Designing an antibody Fv against Rnf subunit B

The target is subunit B of an RnfABCDGE-type electron transport complex from a gammaproteobacterium, or possibly one domain of it.

Target sequence: MQPSVARIDEALCVGCARCLPACPVDAIIGSRNFTHTIIHDECVGCGLCLPPCPVDCIAIEPRFPGAPADDEDEGMRRDKLRGLGKTAQRRFRARKVRLAAMGDSAEARVSGAPPATASTPTDDEIEDLIRSLS

Starting binder: VH: QVQLQESGPGLVEPSGTLSLTCAVSGGSISPYYSWTWVRQTPGTGLEWIGEINIKGIAFYNPSLKSRVTISVDKSKNQFSLKLSSVIAADTAAYYCARAGGDYGYLDYWGQGTLVTVSS VL: DIQMTQSPSSLSASVGDRVSITCRASQNIYYLLNWYQQKPGKAPKLLINAATTLQSGVPSRVSGSGSGTDFTLTISSLQSEDFATYYCQQYYYPPDTFGQGTKVEIK

Folding the sequences together gives this model.
Amino acid sequence: MQPSVARIDEALCVGCARCLPACPVDAIIGSRNFTHTIIHDECVGCGLCLPPCPVDCIAIEPRFPGAPADDEDEGMRRDKLRGLGKTAQRRFRARKVRLAAMGDSAEARVSGAPPATASTPTDDEIEDLIRSLS
Amino acid sequence: QVQLQESGPGLVEPSGTLSLTCAVSGGSISPYYSWTWVRQTPGTGLEWIGEINIKGIAFYNPSLKSRVTISVDKSKNQFSLKLSSVIAADTAAYYCARAGGDYGYLDYWGQGTLVTVSS
Amino acid sequence: DIQMTQSPSSLSASVGDRVSITCRASQNIYYLLNWYQQKPGKAPKLLINAATTLQSGVPSRVSGSGSGTDFTLTISSLQSEDFATYYCQQYYYPPDTFGQGTKVEIK
């Protein structure tokens, strides 16, 4: 399966911000009532942001156009995915630390909670997805 | 401190239109929040009706979508609910609320107003 | 629509008791679940967002846990002000839906 990336159709985005807490690697930027965007090079293509969107403005797309042109292009694509995986792993773990710190304080700013259990991608399943990008 | 207060007729005839206004005080309707209607029927609990943003874009519970309109009036610092073609099952306590932060939780609520649809 | 099922529908407890209320979603909602408290004649009050994050002013004896489909609200040492009805609410997939409520009564 070709690697995937999510993209927000910014013309259709209504700024509800419902997609933000669903991203396990914090690859979506925006604020309520403002247009949101997905940072292409930080998104791991998990698709967790699609169900929350009330206007269905988020699509999953191939990360690279077409098949590799040659062995050199295939190698370059693999290197880019390896780099994405390292960055995504760092962000995923940093997010877990941030969320845990927020849970320790009643005065903490509102933040998203830790990732899901068995019927949602677990932390291990999300980490496995990130590793598969390399 | 932000406060919300519902107002409107407490009795509506069947097939009529339920019409409520939520007045916001202690702050303005601002671009960082959404504004929500929720109702509570005896015995069935809480039901999300819909929400509207400051740009006037609303989305609704599909179960009510054909009969519901939410609107915002920034100049009066108010938002409103209209529910048409009401039936006895629409008898409920109606609450307005603010959807706070970036995560869709309802952090400030009005006191609620009971609306009865006479049979 | 995602259905939210709470257990139990009601419970009786004494001051000082530890109580737990469960909420089950009909499908995966990740961690996008809120808990509210409602006293008679009053509007609901937000206690917990995002499954585990306590709102400002909520006492530390209240906690939330879980993810995916199974969530728990726990009050570690019940106080007189905790006798109320508690609701969970998902906000992962519109329309937002609430559990049917759990009434916590004095024994």

The site combines loops around target R18, R32 and P51 with helical stretches around P21 and R95. Binder residues are marked VH or VL, and all others are the target's. Numbering is sequential along each chain, not by an antibody scheme. Every structure and outcome here is computed, and none is measured in a laboratory.

The starting binder is the first running best. It has no reliable pose, so its contacts are unknown.

1. Problem: VL Y31I replaces a CDR-L1 tyrosine with a branched hydrocarbon. What is the predicted consequence for binding? Solution: Binding is predicted to weaken, and the change is dropped. The pose stays uncertain, so contacts offer no explanation.

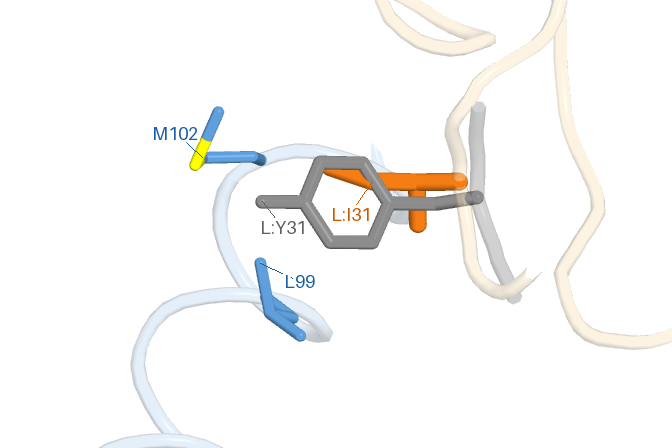
VL Y31I near target L99 and M102, with the old binder laid onto the new pose (old side chain gray, new orange, target residues blue). Dashes in these pictures mark polar contacts in a single prediction; some don't hold up in repeat predictions, and the text doesn't count them.

2. Problem: VH Y32E/VL D96T adds a negative charge to CDR-H1 and removes one from CDR-L3. Does this variant enhance predicted binding? Solution: No, it reduces predicted binding and is set aside. Without a dependable pose, neither change can be singled out.

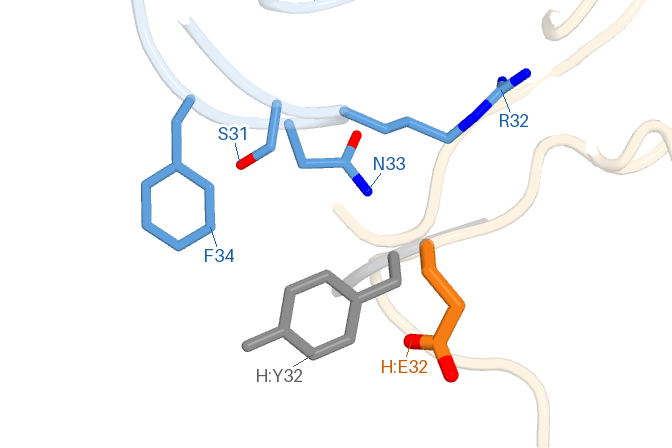
VH Y32E with target S31, R32, N33 and F34.

3. Problem: Imagine the running best with VH S34D/VH G100S, an acid in CDR-H1 and a serine for a flexible CDR-H3 glycine. How would its affinity compare? Solution: Predicted affinity is lower, so the starting binder stays. Again, no settled interface shows why.

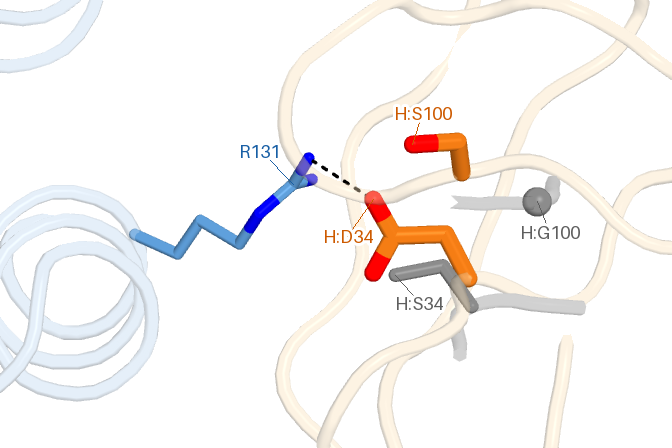
VH S34D/VH G100S and target R131, with the old binder laid onto the new pose.

4. Problem: VL T52S/VL Y92R removes a methyl group in CDR-L2 and trades a CDR-L3 ring for a positive charge. What follows for binding? Solution: Modelled binding becomes weaker, and both are discarded. The pose is too uncertain to suggest a cause.

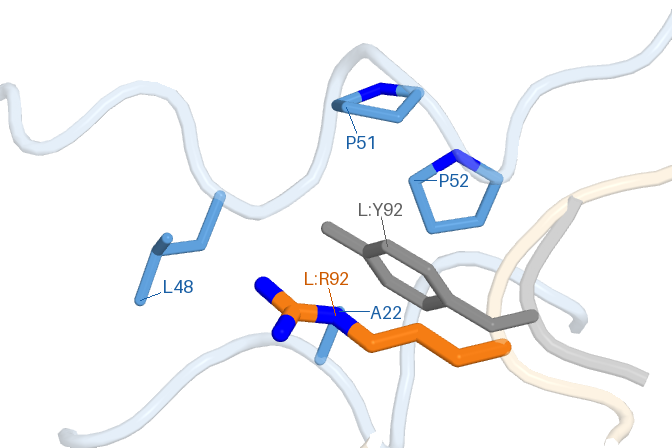
VL Y92R with target A22, L48, P51 and P52.

5. Problem: VH S30D/VL N28Y puts an acid in CDR-H1 and an aromatic ring in CDR-L1. Does this variant enhance binding? Solution: Yes, predicted binding improves, and it becomes the running best. A credible pose appears, with VL Y28 against target T122 and VH D30 making no lasting contact. The ring may help, but the two changes are not tested separately.

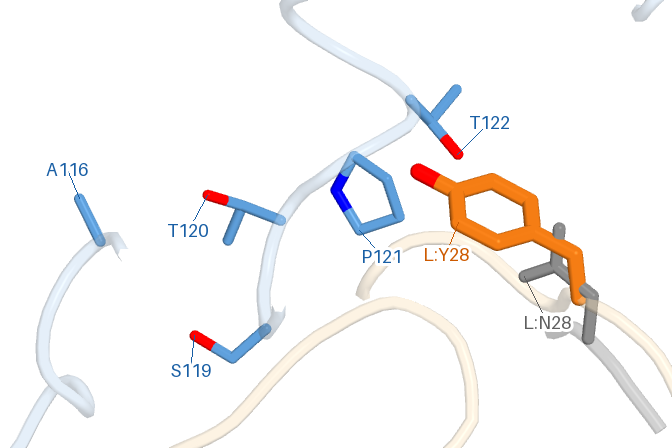
VL N28Y with target A116 and S119 to T122.

6. Problem: VL Y92 in CDR-L3 rests against target A22, P51 and P52 and hydrogen-bonds to the L48 backbone. Imagine changing only this residue, with VL Y92S. How would affinity compare? Solution: Expected affinity is lower, and the tyrosine stays. The pose becomes uncertain again. Serine keeps a hydroxyl but probably lacks the reach and surface to cover this nonpolar patch.

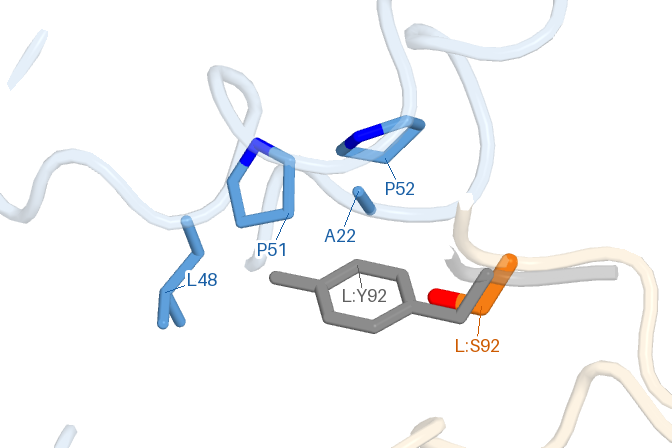
VL Y92S, laid onto the earlier design's pose, with target A22, L48, P51 and P52.

7. Problem: VL Y31 hydrogen-bonds to target R95 and the P21 backbone and lies against L99, while VL Y91 in CDR-L3 only grazes R18. What consequence does VL Y31S/VL Y91L have? Solution: Predicted binding weakens, no reliable pose remains, and the pair is dropped. Losing VL Y31 is a plausible cause, though not isolated here. Serine is short, and the isoleucine tried earlier has no side-chain hydrogen bonds to offer.

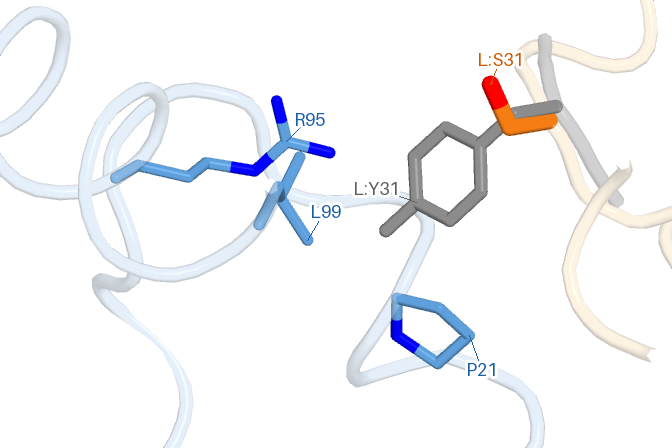
VL Y31S, laid onto the earlier design's pose, with target P21, R95 and L99.

8. Problem: VL P94 in CDR-L3 sits against target P52 and P54. Does VL P94F enhance binding? Solution: Yes, predicted binding improves greatly, giving a new running best. The pose shifts, and phenylalanine keeps both contacts while adding a backbone-to-backbone hydrogen bond with target P51. The likely advantages are a backbone NH, which proline lacks, and a flat ring that suits the target's prolines.

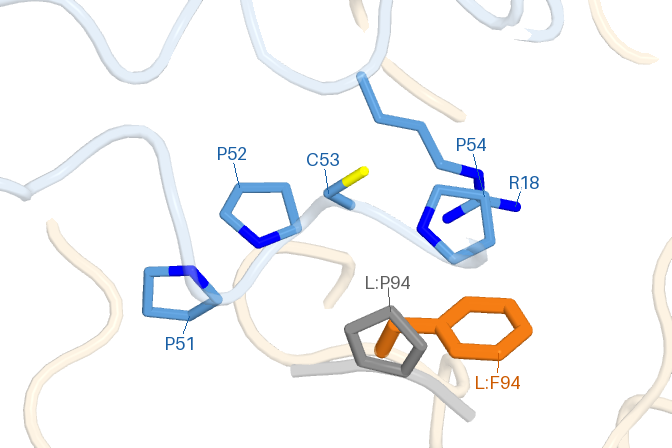
VL P94F with target R18 and P51 to P54.

9. Problem: VL Y92 now contacts target A22, L48, P51 and P52 and still bonds to the L48 backbone. VL D96 forms a salt bridge with target R18. How would affinity compare with VL Y92P/VL D96L? Solution: Predicted affinity is far lower, and neither is kept. The pose is no longer trustworthy. Proline cannot supply the tyrosine's hydroxyl and leucine cannot pair with a charge, so either loss could be responsible.

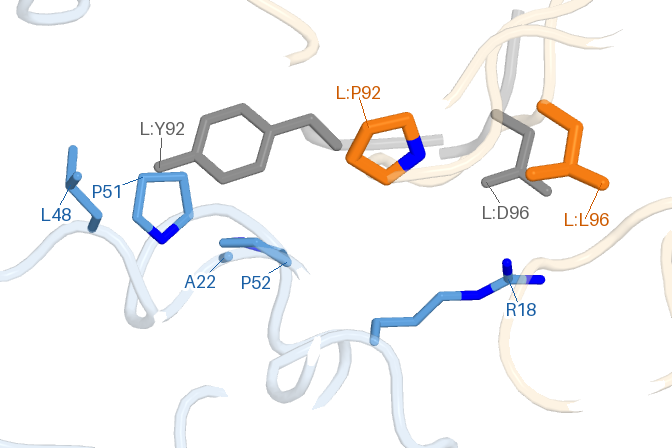
VL Y92P/VL D96L with target R18, A22, L48, P51 and P52.

10. Problem: VH S34 hydrogen-bonds to target R32, and VL D96 pairs with target R18. What consequence does VH S34P/VL D96W have? Solution: Modelled binding becomes much weaker, the pose is in doubt, and the variant is discarded. Both arginines lose a polar partner, which probably hurts, though the cost cannot be divided between the changes.

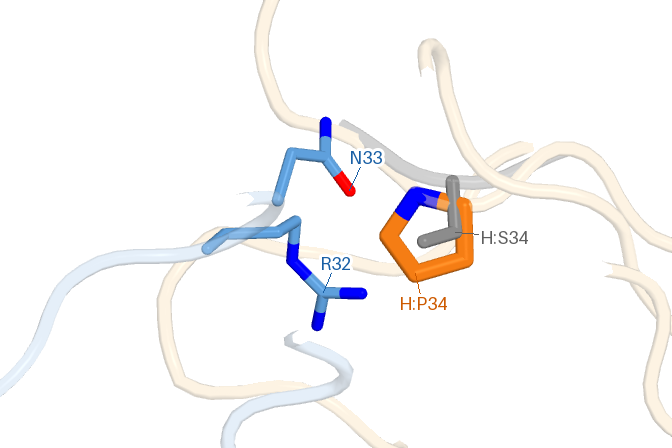
VH S34P, laid onto the earlier design's pose, with target R32 and N33.

11. Problem: VL Y92 still spans target A22, L48, P51 and P52. Does VL Y92S enhance binding now that VL F94 is present? Solution: No, it sharply reduces predicted binding and is dropped again. The pose moves, and serine only brushes P51 and P52. The nearby phenylalanine apparently cannot make up for the lost ring and hydrogen bond.

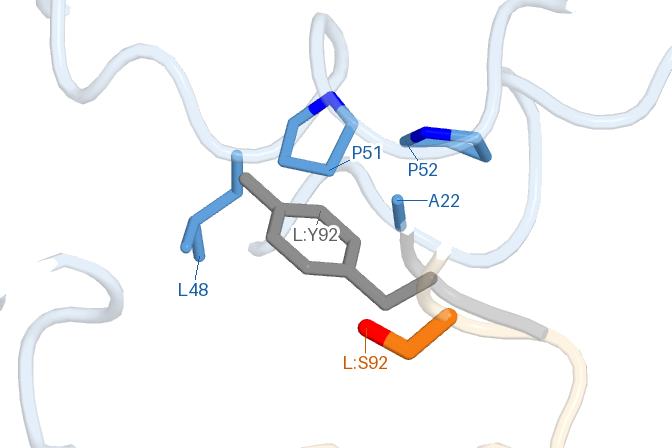
VL Y92S with target A22, L48, P51 and P52.

12. Problem: VH G104 in CDR-H3 has no consistent target contact, and VL Y28 lies against target T120 and P121. Imagine VH G104Q/VL Y28N, which restores the original asparagine. How would affinity compare? Solution: Predicted affinity is higher, and both changes carry forward. In a shifted pose, VH Q104 lies against target R18 and hydrogen-bonds to R32 and the C16 backbone, while VL N28 bonds to T122. VL Y30 gains contacts with A22 and T122 and a hydrogen bond to R95, though VL F94 leaves P52. Glutamine's long polar side chain plausibly fills a gap, but neither change can be credited alone.

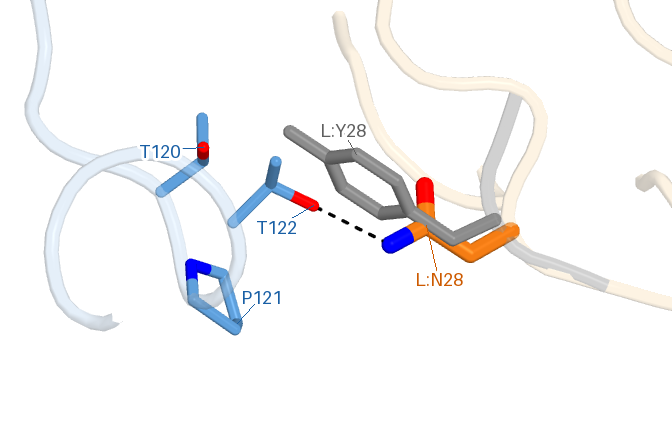
VL Y28N with target T120, P121 and T122.

13. Problem: VL T52 contacts target G103 and A116. VL F94 lies against target R18 and P54 and keeps its backbone bond with P51. What consequence does VL T52S/VL F94Y have? Solution: Predicted binding weakens, so the running best stands. Tyrosine retains those contacts and adds P52, and VH N53 gains a hydrogen bond to target N33. Serine, however, loses A116 and scarcely reaches G103. The missing methyl group may matter, but a cost from the added hydroxyl cannot be excluded.

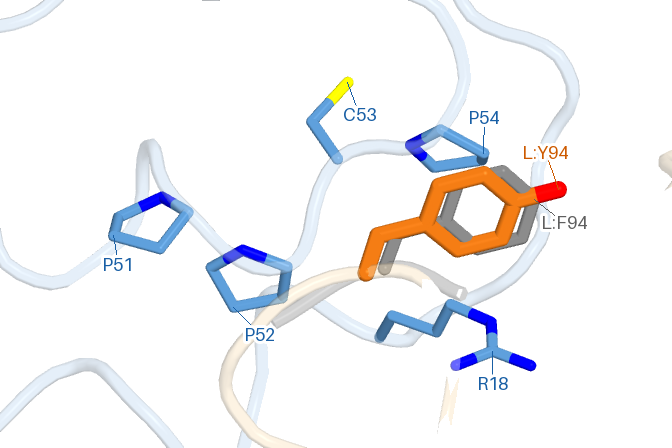
VL F94Y with target R18 and P51 to P54.

14. Problem: VH S34 still hydrogen-bonds to target R32. Does VH S34I enhance binding? Solution: No, predicted binding falls steeply, and the serine stays. Isoleucine presses against R32 without the hydrogen bond. VH E51 loses its salt bridge to R32, and the VH Y33 backbone loses its bond to N33. VH F59 trades target C16 for V55, and the VH A99 backbone gains a bond to R32. Nonpolar bulk seems to upset the polar network around this arginine.

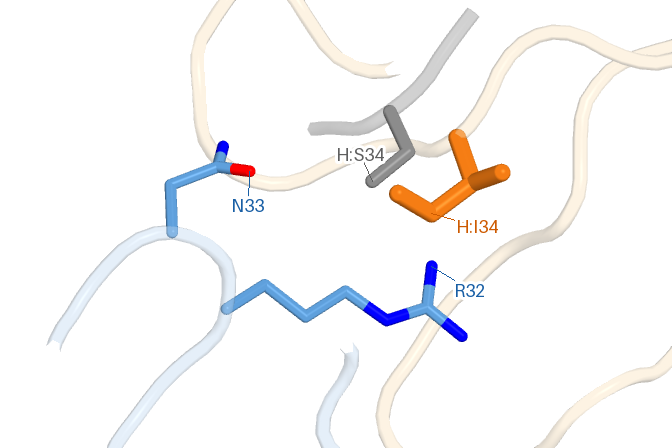
VH S34I with target R32 and N33.

The best design overall is variant 12, which differs from the start by VH S30D/VH G104Q/VL P94F. Its modelled interface is confident, and its predicted binding is far better than the starting binder's.

Final binder: VH: QVQLQESGPGLVEPSGTLSLTCAVSGGSIDPYYSWTWVRQTPGTGLEWIGEINIKGIAFYNPSLKSRVTISVDKSKNQFSLKLSSVIAADTAAYYCARAGGDYQYLDYWGQGTLVTVSS VL: DIQMTQSPSSLSASVGDRVSITCRASQNIYYLLNWYQQKPGKAPKLLINAATTLQSGVPSRVSGSGSGTDFTLTISSLQSEDFATYYCQQYYYFPDTFGQGTKVEIK

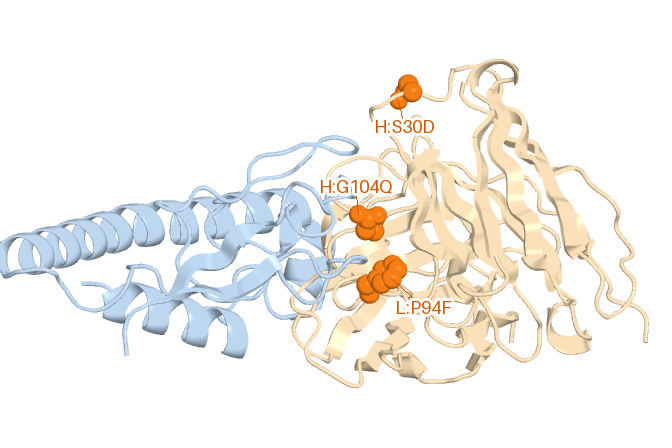
The whole final complex, with the target pale blue, the binder pale orange and side chains that differ from the start as orange spheres.

The predictions favor aromatic rings over the target's proline-rich patch. The clearest evidence is for tyrosine at VL 92, covering A22, L48, P51 and P52, and phenylalanine at VL 94, covering P54 and bonding through its backbone to P51. Tyrosines at VL 30 and VL 31 add packing and hydrogen bonds to target R95.

Around target R18 and R32, the predictions favor polar partners: a small hydroxyl at VH 34, acids at VH 51 and VL 96, and glutamine at VH 104. Only the serine is tested on its own.

The predictions argue against shrinking VL Y92, replacing VL Y31, returning to proline at VL 94 or putting nonpolar bulk at VH 34. Removing the charge at VL 96 or trimming VL T52 also looks unfavorable, although those changes only appear alongside others.